# A nanobody against the ribosomal silencing factor RsfS

A tryptophan on a β-strand is the landmark of this site on RsfS, the ribosomal silencing factor from Pseudomonadota. Around it lie leucines, several acidic side chains and a helical stretch that carries a second tryptophan. The binder is a nanobody (VHH) of 120 residues. All structures and outcomes described here come from a structural model, so they are plausible predictions that no measurement has checked.

Target sequence: MTSEQLKDFVVKLLDEKKATNIHVIDVRGKSALTDFMVIASGTSSRQVSSLAEILQTSLHKEKIRALSLEGRSEGEWVLMDLNDVIVHLFKPEIRDHYNLETLWAEGEKSISAQRGLPSTLTP

Starting nanobody: QVQLQESGGGLVQAGGSLRLSCAASGSIFRIILTGWYRQAPGKEREQVAGIDFRDVIGYADSVKGRFTISRDNDTVYLQMNSLKPEDTAVYYCAAIVLESDDSGRPHEYWGQGTQVTVSS

Predicted structure:
């Protein structure tokens, strides 16, 4: 599975499982260590944890194991490292607080449909 | 517990350079992201640059091409070249840290800030 195919697989599965605000950032040319970032929200800690479990199980069926999976038990911010693709799953308030995609979105192509995304970053 | 210590601020003439450092210490399993932020008097704090654990780097438009962020282990640097009076601000480093492999929750830490003053 190529990095683009892996990114598409992750996005499709998150969408099917009702994750919200799915945003893809293409970081090829900005990082030598990874190709894509996928950022999405779940409505609750339980949904965020469930999305992480579903991704892991589905990727395992494709013979893909994450290098790491952090934060699943708490479900506030899950980081799944698939080497070529980094997946961030957030509760909405945690995502809004950090606003990571604004920092990384400069000068690259966004794969997701960015619809009036705020440009202001507040800590 | 994690502590961030900034250093390298000071007074510099316009067109000059400074290098800021942010050293992290304490109970660190992984630093997910380190960022530099600045706040000028009477203005809101703004993000200047960031670097994550996969060396994905971003810059604010106002500093792009003049500032360079880099990382060496748990220390993050901000090289500031071609400084302008409008770069005058208190500069803060902030980091999002996992303190153990079992915690499952990252925490945000801030340094105390370092003053950068650019005279014309």
């Amino acid at each position: 599975m190529t990095s683009e195919q892996l990114k598409d697989f992750v996005v499709k599965l998150l969408d099917e499982k009702k994750a919200t605000n799915i945003h893809v950032i293409d970081v090829r040319g900005k990082s030598a260590l990874t190709d894509f970032m996928v950022i999405a929200s779940g409505t609750s800690s339980r949904q965020v944890s469930s999305l992480a479990e579903i991704l892991q199980t589905s990727l395992h069926k494709e013979k893909i194991r994450a290098l790491s999976l952090e934060g699943r038990s708490e479900g506030e911010w899950v980081l799944m490292d698939l080497n070529d693709v980094i997946v961030h799953l957030f509760k909405p308030e945690i995502r809004d607080h950090y606003n990571l995609e604004t920092l990384w979105a400069e000068g690259e192509k966004s794969i997701s449909a960015q619809r009036g995304l705020p440009s202001t970053l507040t800590p | 517990q994690v502590q961030l210590q900034e250093s390298g601020g000071g007074l510099v003439q316009a067109g000059g350079s400074l290098r800021l450092s942010c050293a992290a210490s304490g109970s660190i399993f992984r630093i997910i992201l380190t960022g530099w932020y600045r706040q000028a008097p009477g203005k809101e704090r703004e993000q200047v640059a960031g670097i994550d654990f996969r060396d994905v780097i971003g810059y604010a438009d106002s500093v792009k091409g003049r500032f360079t962020i880099s990382r060496d282990n748990d220390t993050v640097y901000l090289q500031m070249n071609s400084l302008k009076p409008e770069d005058t601000a208190v500069y803060y480093c902030a980091a999002i840290v996992l303190e153990s492999d079992d915690s499952g929750r990252p925490h945000e830490y801030w340094g105390q800030g370092t003053q950068v003053t650019v005279s014309s």

Residues are numbered sequentially along each chain, with no antibody numbering scheme. At the start, the binder's CDR1 reaches target S68, E70, W77 and the helical L103 and W104. CDR2 covers the loop around target L33 and the strand residues L79, D81 and I86, while CDR3 lies over target W77 and Y98. Each step changes the parent sequence, meaning the best design so far, and is judged against it.

## 1. I96V in CDR3

Binder I96 rests against the aromatic rings of target W77 and Y98, and I96V shortens it by one carbon. The model ranks the variant about level with the parent sequence, which stays in place.

Valine still meets W77 but no longer reaches Y98. That particular contact seems to add little, at least while a branched hydrophobic side chain remains against the tryptophan.

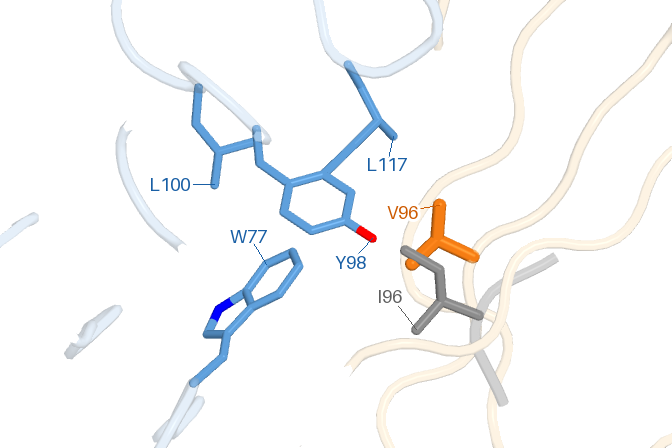
Binder change I96V near target W77, Y98 and L100, with the old side chain in gray, the new one in orange and target residues in blue. Here and below, any dashes link polar atoms that lie close in one sampled model; some don't hold up in repeat predictions, and the text doesn't count them.

## 2. S103A in CDR3

Binder S103 only grazes target E74, and S103A removes its hydroxyl group. Computed binding is essentially unchanged, and the change is not kept.

The alanine makes an equally faint contact, now with target E70. The hydroxyl appears to have no important partner.

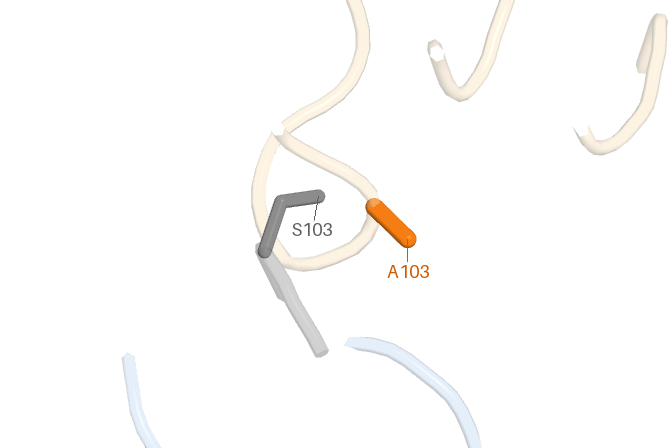
Binder change S103A, with no target residue near enough to be drawn.

## 3. R54Q in CDR2

Binder R54 lies along target L33, T34 and I86, forms a salt bridge with D81, and hydrogen-bonds to S31 through its backbone. R54Q substitutes a shorter, neutral side chain. By the model, this variant is about as likely to bind as the parent sequence, so the arginine stays.

Glutamine keeps the S31 bond and the T34 contact but gives up the rest, and binder D55 and V56 lose touch with target L33 and V27. Meanwhile binder R30 takes over the salt bridge to D81, D52 trades its packing against target W104 for a hydrogen bond, and I96 reaches target L100. These rearrangements may offset the losses.

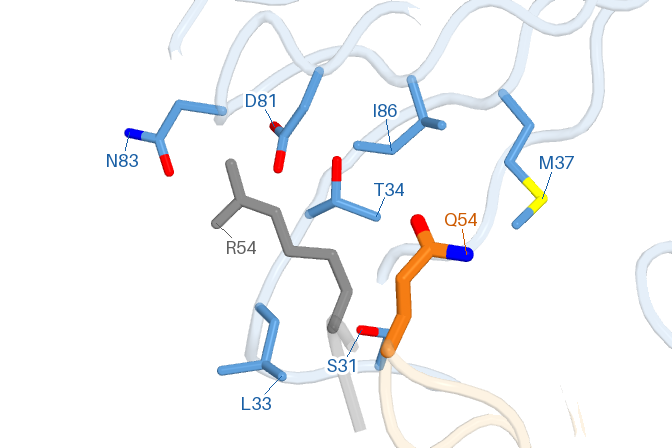
Binder change R54Q among target S31, L33, T34, D81 and I86.

## 4. F29Y and R54E

F29Y adds a hydroxyl to the CDR1 ring that leans on target E70, while R54E reverses the charge of the binder's partner for target D81. Computed binding goes down sharply, and both changes are dropped.

The model can no longer place the nanobody reliably. Since neutral glutamine is tolerated at position 54, repulsion between the new glutamate and D81 is a likelier cause than the missing salt bridge alone. The tyrosine may also contribute.

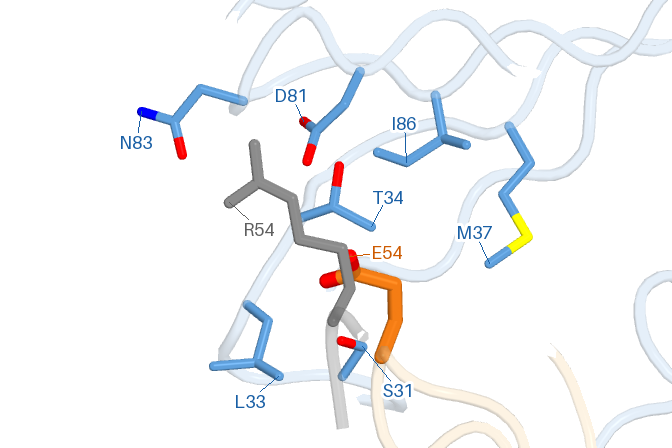
Binder change R54E, with target S31, L33, T34, D81 and N83.

## 5. Y59V in CDR2

Binder Y59 has no lasting contact with the target, and Y59V replaces its ring with a small branched group. The ranking hardly moves, and the parent sequence is retained.

Valine does not engage the target either, as fits a position outside the interface. Binder E108 loses its packing against target Y98, at no evident cost.

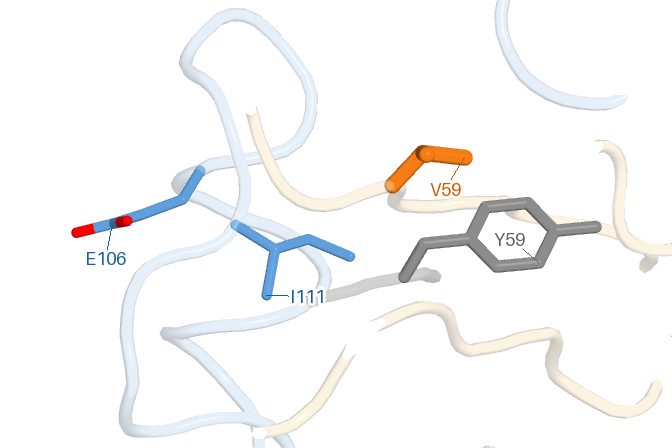
Binder change Y59V, with target E106 and I111.

## 6. R54P and D55S

These changes alter neighbouring CDR2 residues: R54, which touches target S31, L33, T34, D81 and I86, and D55, which also touches target L33. The pair is expected to hurt badly and is discarded.

No dependable binding arrangement emerges. Proline restricts the backbone and lacks an amide hydrogen, so it could disturb the turn and the S31 bond that both arginine and glutamine support. Its effect cannot be separated from that of D55S.

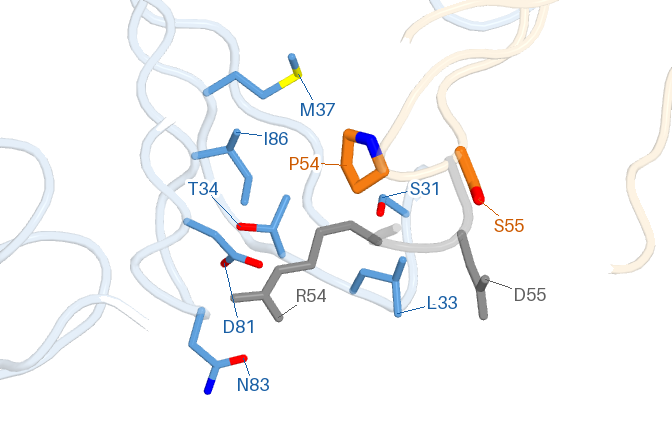
Binder changes R54P and D55S beside target S31, L33, T34 and D81.

## 7. F53L and I57T

F53L removes the binder ring that covers target L79 and I86. I57T puts a polar group at a position that just brushes target K30 and W104. The variant ranks far lower, and the parent sequence stands.

The model finds no placement it can trust. Leucine may be too small to cover the strand surface as a flat ring does, though this step alone cannot assign the loss to either change.

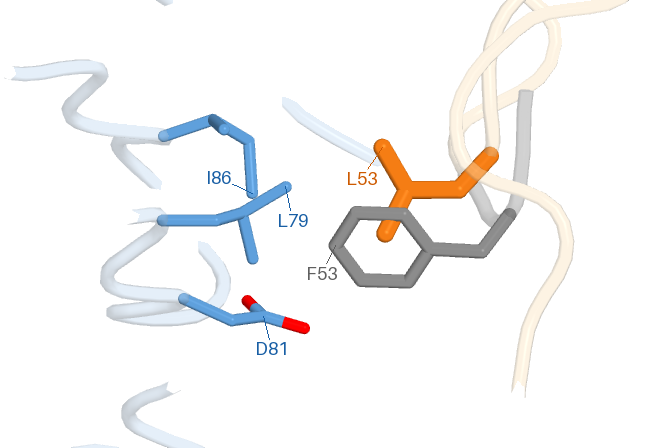
Binder change F53L facing target L79, D81 and I86.

## 8. L33I and F53Y

Binder L33, in CDR1, sits against target L103 and W104, and L33I moves its branch point closer to the backbone. F53Y adds a hydroxyl to the ring over target L79 and I86. Computed binding goes up, and this variant becomes the parent sequence.

I33 contacts target L100 and W104. Y53 keeps L79, leaves I86 and hydrogen-bonds to D81, while binder R54 gains a bond to the backbone of target L33. Tyrosine plausibly suits a spot where a hydrophobic surface borders a carboxylate, but the better shape of isoleucine could matter just as much.

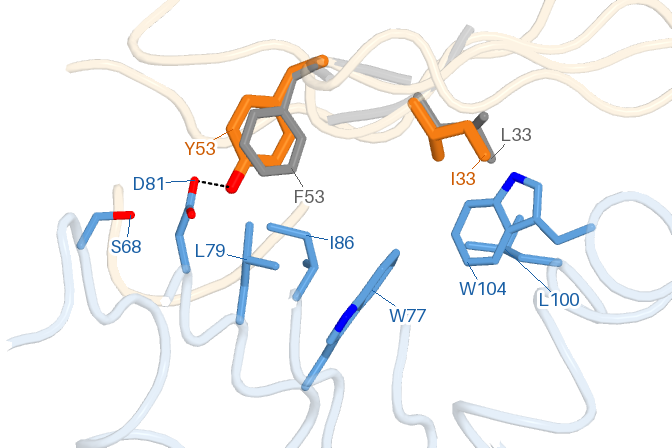
Binder changes F53Y and L33I, with target W77, L79, D81, L100 and W104.

## 9. I57T in CDR2

I57T now comes alone, at a binder residue whose only contact is a light one with target K30. The change is expected to help, and it is carried forward.

Threonine lies loosely near target K30, L103 and E106, and binder D52 gains a hydrogen bond to target W104. A small polar residue may suit this charged rim and let CDR2 settle, although such faint contacts explain little. The result also points to F53L as the likelier problem in step 7, with the caveat that the parent sequence differs.

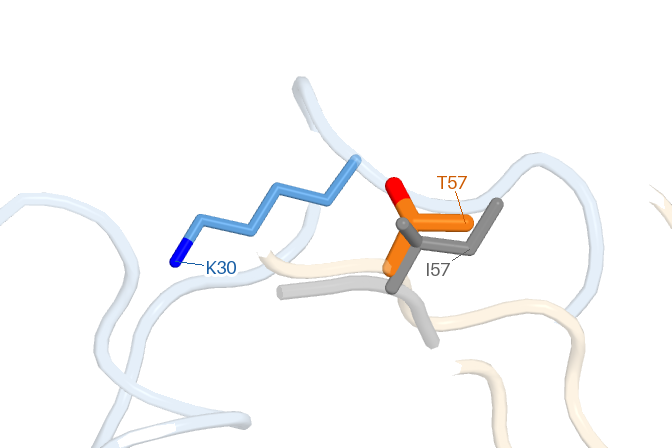
Binder change I57T next to target K30.

## 10. I33G and Y53F

I33G removes the binder side chain that now contacts target L100, L103 and W104. Y53F takes away the hydroxyl that bonds to target D81, on the ring over L79. By the model, the variant is much less likely to bind, and neither change is kept.

Glycine holds no contact with the target. F53 returns to L79 and I86 without the D81 bond, and binder R54 loses its bond to the target L33 backbone. Phenylalanine is compatible with the starting interface, so the uncovered hydrophobic patch opposite position 33 is the stronger suspect.

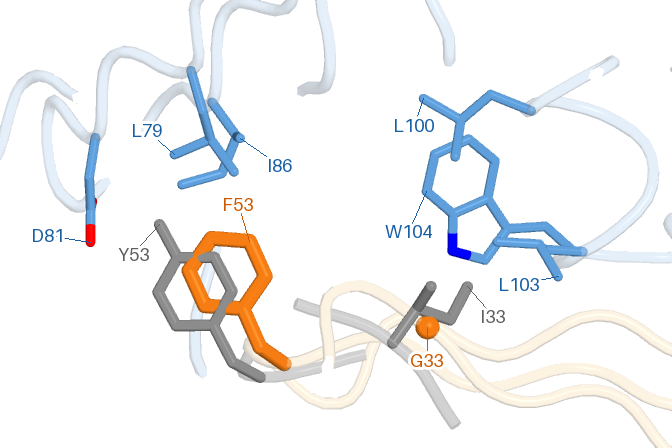
Binder changes Y53F and I33G, with target L79, D81, L100, L103 and W104.

## 11. F29W and Y53F

F29W enlarges the binder ring beside target E70, and Y53F again removes the hydrogen-bond donor for target D81. This pair ranks lower, leaving the parent sequence as it is.

W29 finds no stable partner, and F53 touches L79, D81 and I86 without a hydrogen bond. The nanobody moves: binder I32 reaches target L79, L98 reaches W77 and the D102 backbone bonds to S73, while R54 loses a bond to the target N83 backbone. Either the bulkier ring or the missing hydroxyl could be responsible. The loss is milder than in step 10, which also contains Y53F, and this supports a real cost for I33G.

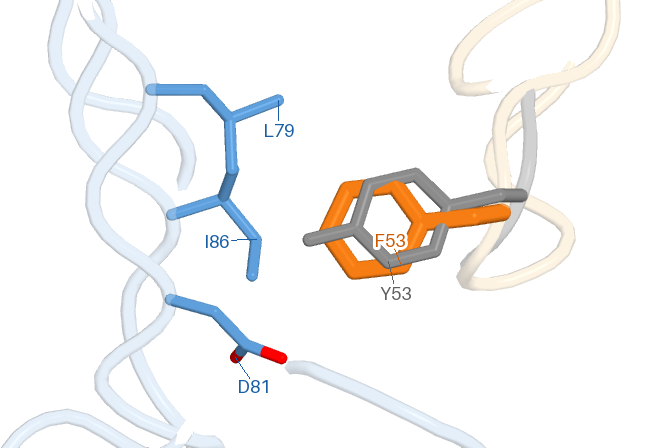
Binder change Y53F opposite target L79, D81 and I86.

## 12. R30K and G58R

R30K replaces the CDR1 arginine that hydrogen-bonds to target S68. G58R adds a long, charged side chain where CDR2 passes lightly by target L103 and E106. Computed binding drops steeply, and the variant is set aside.

K30 only skims target S68, E70 and L79. In a displaced complex, R58 presses against target L103 and binder D52 against W104, while framework K64 loses its salt bridge to target E106. Lysine may lack the reach and bonding geometry of arginine, or R58 may push the nanobody aside. The two effects are not separated.

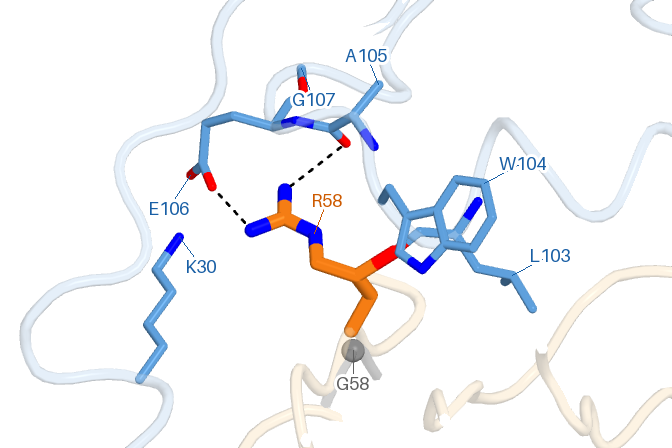
Binder change G58R near target K30, L103, W104 and E106.

## 13. L98F in CDR3

Binder L98 lies against target E70, and L98F replaces it with an aromatic ring. The model makes this variant more likely to bind, so it becomes the parent sequence.

F98 keeps E70 and extends to target G71 and L79. Binder S103 gains a main-chain hydrogen bond with G71, and R105 packs against target E74. A glycine leaves room for a flat ring to approach closely, and filling that space probably helps seat the rest of CDR3.

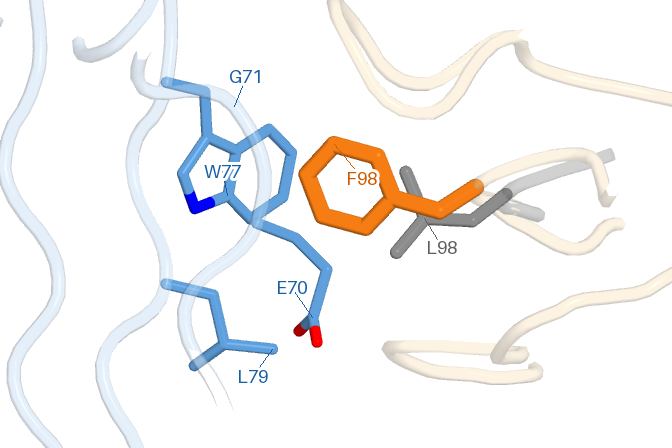
Binder change L98F among target E70, G71, W77 and L79.

## 14. S103K in CDR3

Binder S103 now shares a backbone hydrogen bond with target G71, and S103K places a positive charge near this acidic stretch. The change is expected neither to help nor to hurt, and serine remains.

Lysine preserves the backbone bond and adds no salt bridge. Together with the alanine of step 2, this suggests that the side chain matters little here.

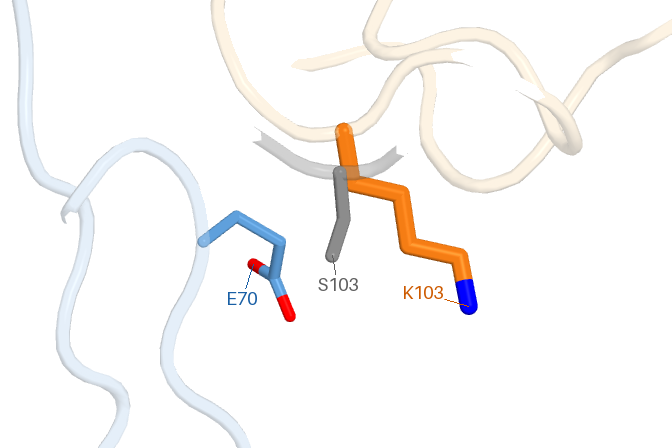
Binder change S103K beside target E70.

## 15. P106N in CDR3

Binder P106 rests on target W77, and P106N exchanges its rigid ring for a flexible polar side chain. The variant falls far down the ranking and is not kept.

N106 still touches W77 and even adds a hydrogen bond to target Y98. However, binder F98 loses target L79, the S103 backbone bonds to target S73 in place of G71, and R105 loses its salt bridge to target E76. Proline probably holds CDR3 in a shape that supports these contacts, and a new hydrogen bond does not make up for them.

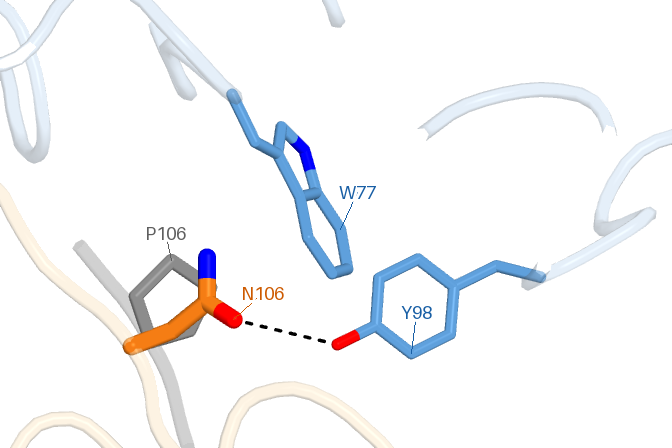
Binder change P106N with target W77 and Y98.

## What RsfS asks of a binder

The best design is the one from step 13, carrying L33I, F53Y, I57T and L98F. It ranks far higher than the starting nanobody, and the model is confident of its interface.

Final nanobody: QVQLQESGGGLVQAGGSLRLSCAASGSIFRIIITGWYRQAPGKEREQVAGIDYRDVTGYADSVKGRFTISRDNDTVYLQMNSLKPEDTAVYYCAAIVFESDDSGRPHEYWGQGTQVTVSS

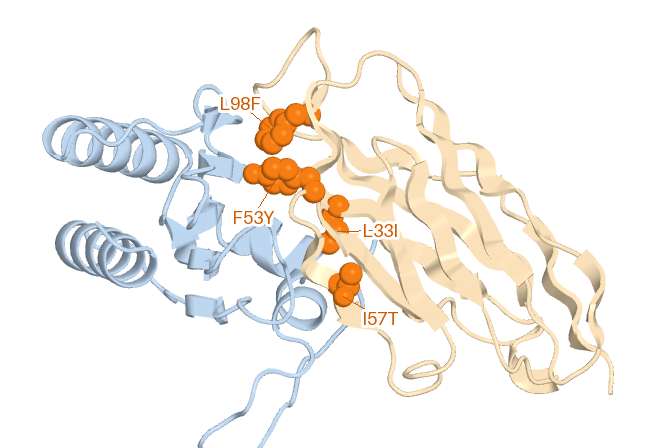
The final complex, with the target in pale blue, the binder in pale orange and the side chains that differ from the start as orange spheres.

The predictions favor hydrophobic cover for both target tryptophans. Binder I32, I96 and P106 surround W77, with valine acceptable at 96 and proline strongly preferred to asparagine at 106. Binder I33 and V56 meet W104, and D52 hydrogen-bonds to it. Over target L79, the favored design places aromatic rings: F98 toward G71, and Y53 with its hydroxyl toward D81.

At the polar margins, the model favors threonine at binder position 57 and accepts arginine or glutamine at 54. The best design also retains F29 and R30 by target E70 and S68, R105 by E74 and E76, and K64 by E106. Binder positions 59 and 103 tolerate the substitutions tried.

The clearest predicted liability is loosening CDR3 at P106. Paired changes also warn, with less certainty, against glutamate or proline at binder position 54, leucine at 53, glycine at 33, larger rings at 29, lysine at 30 and a bulky side chain at 58.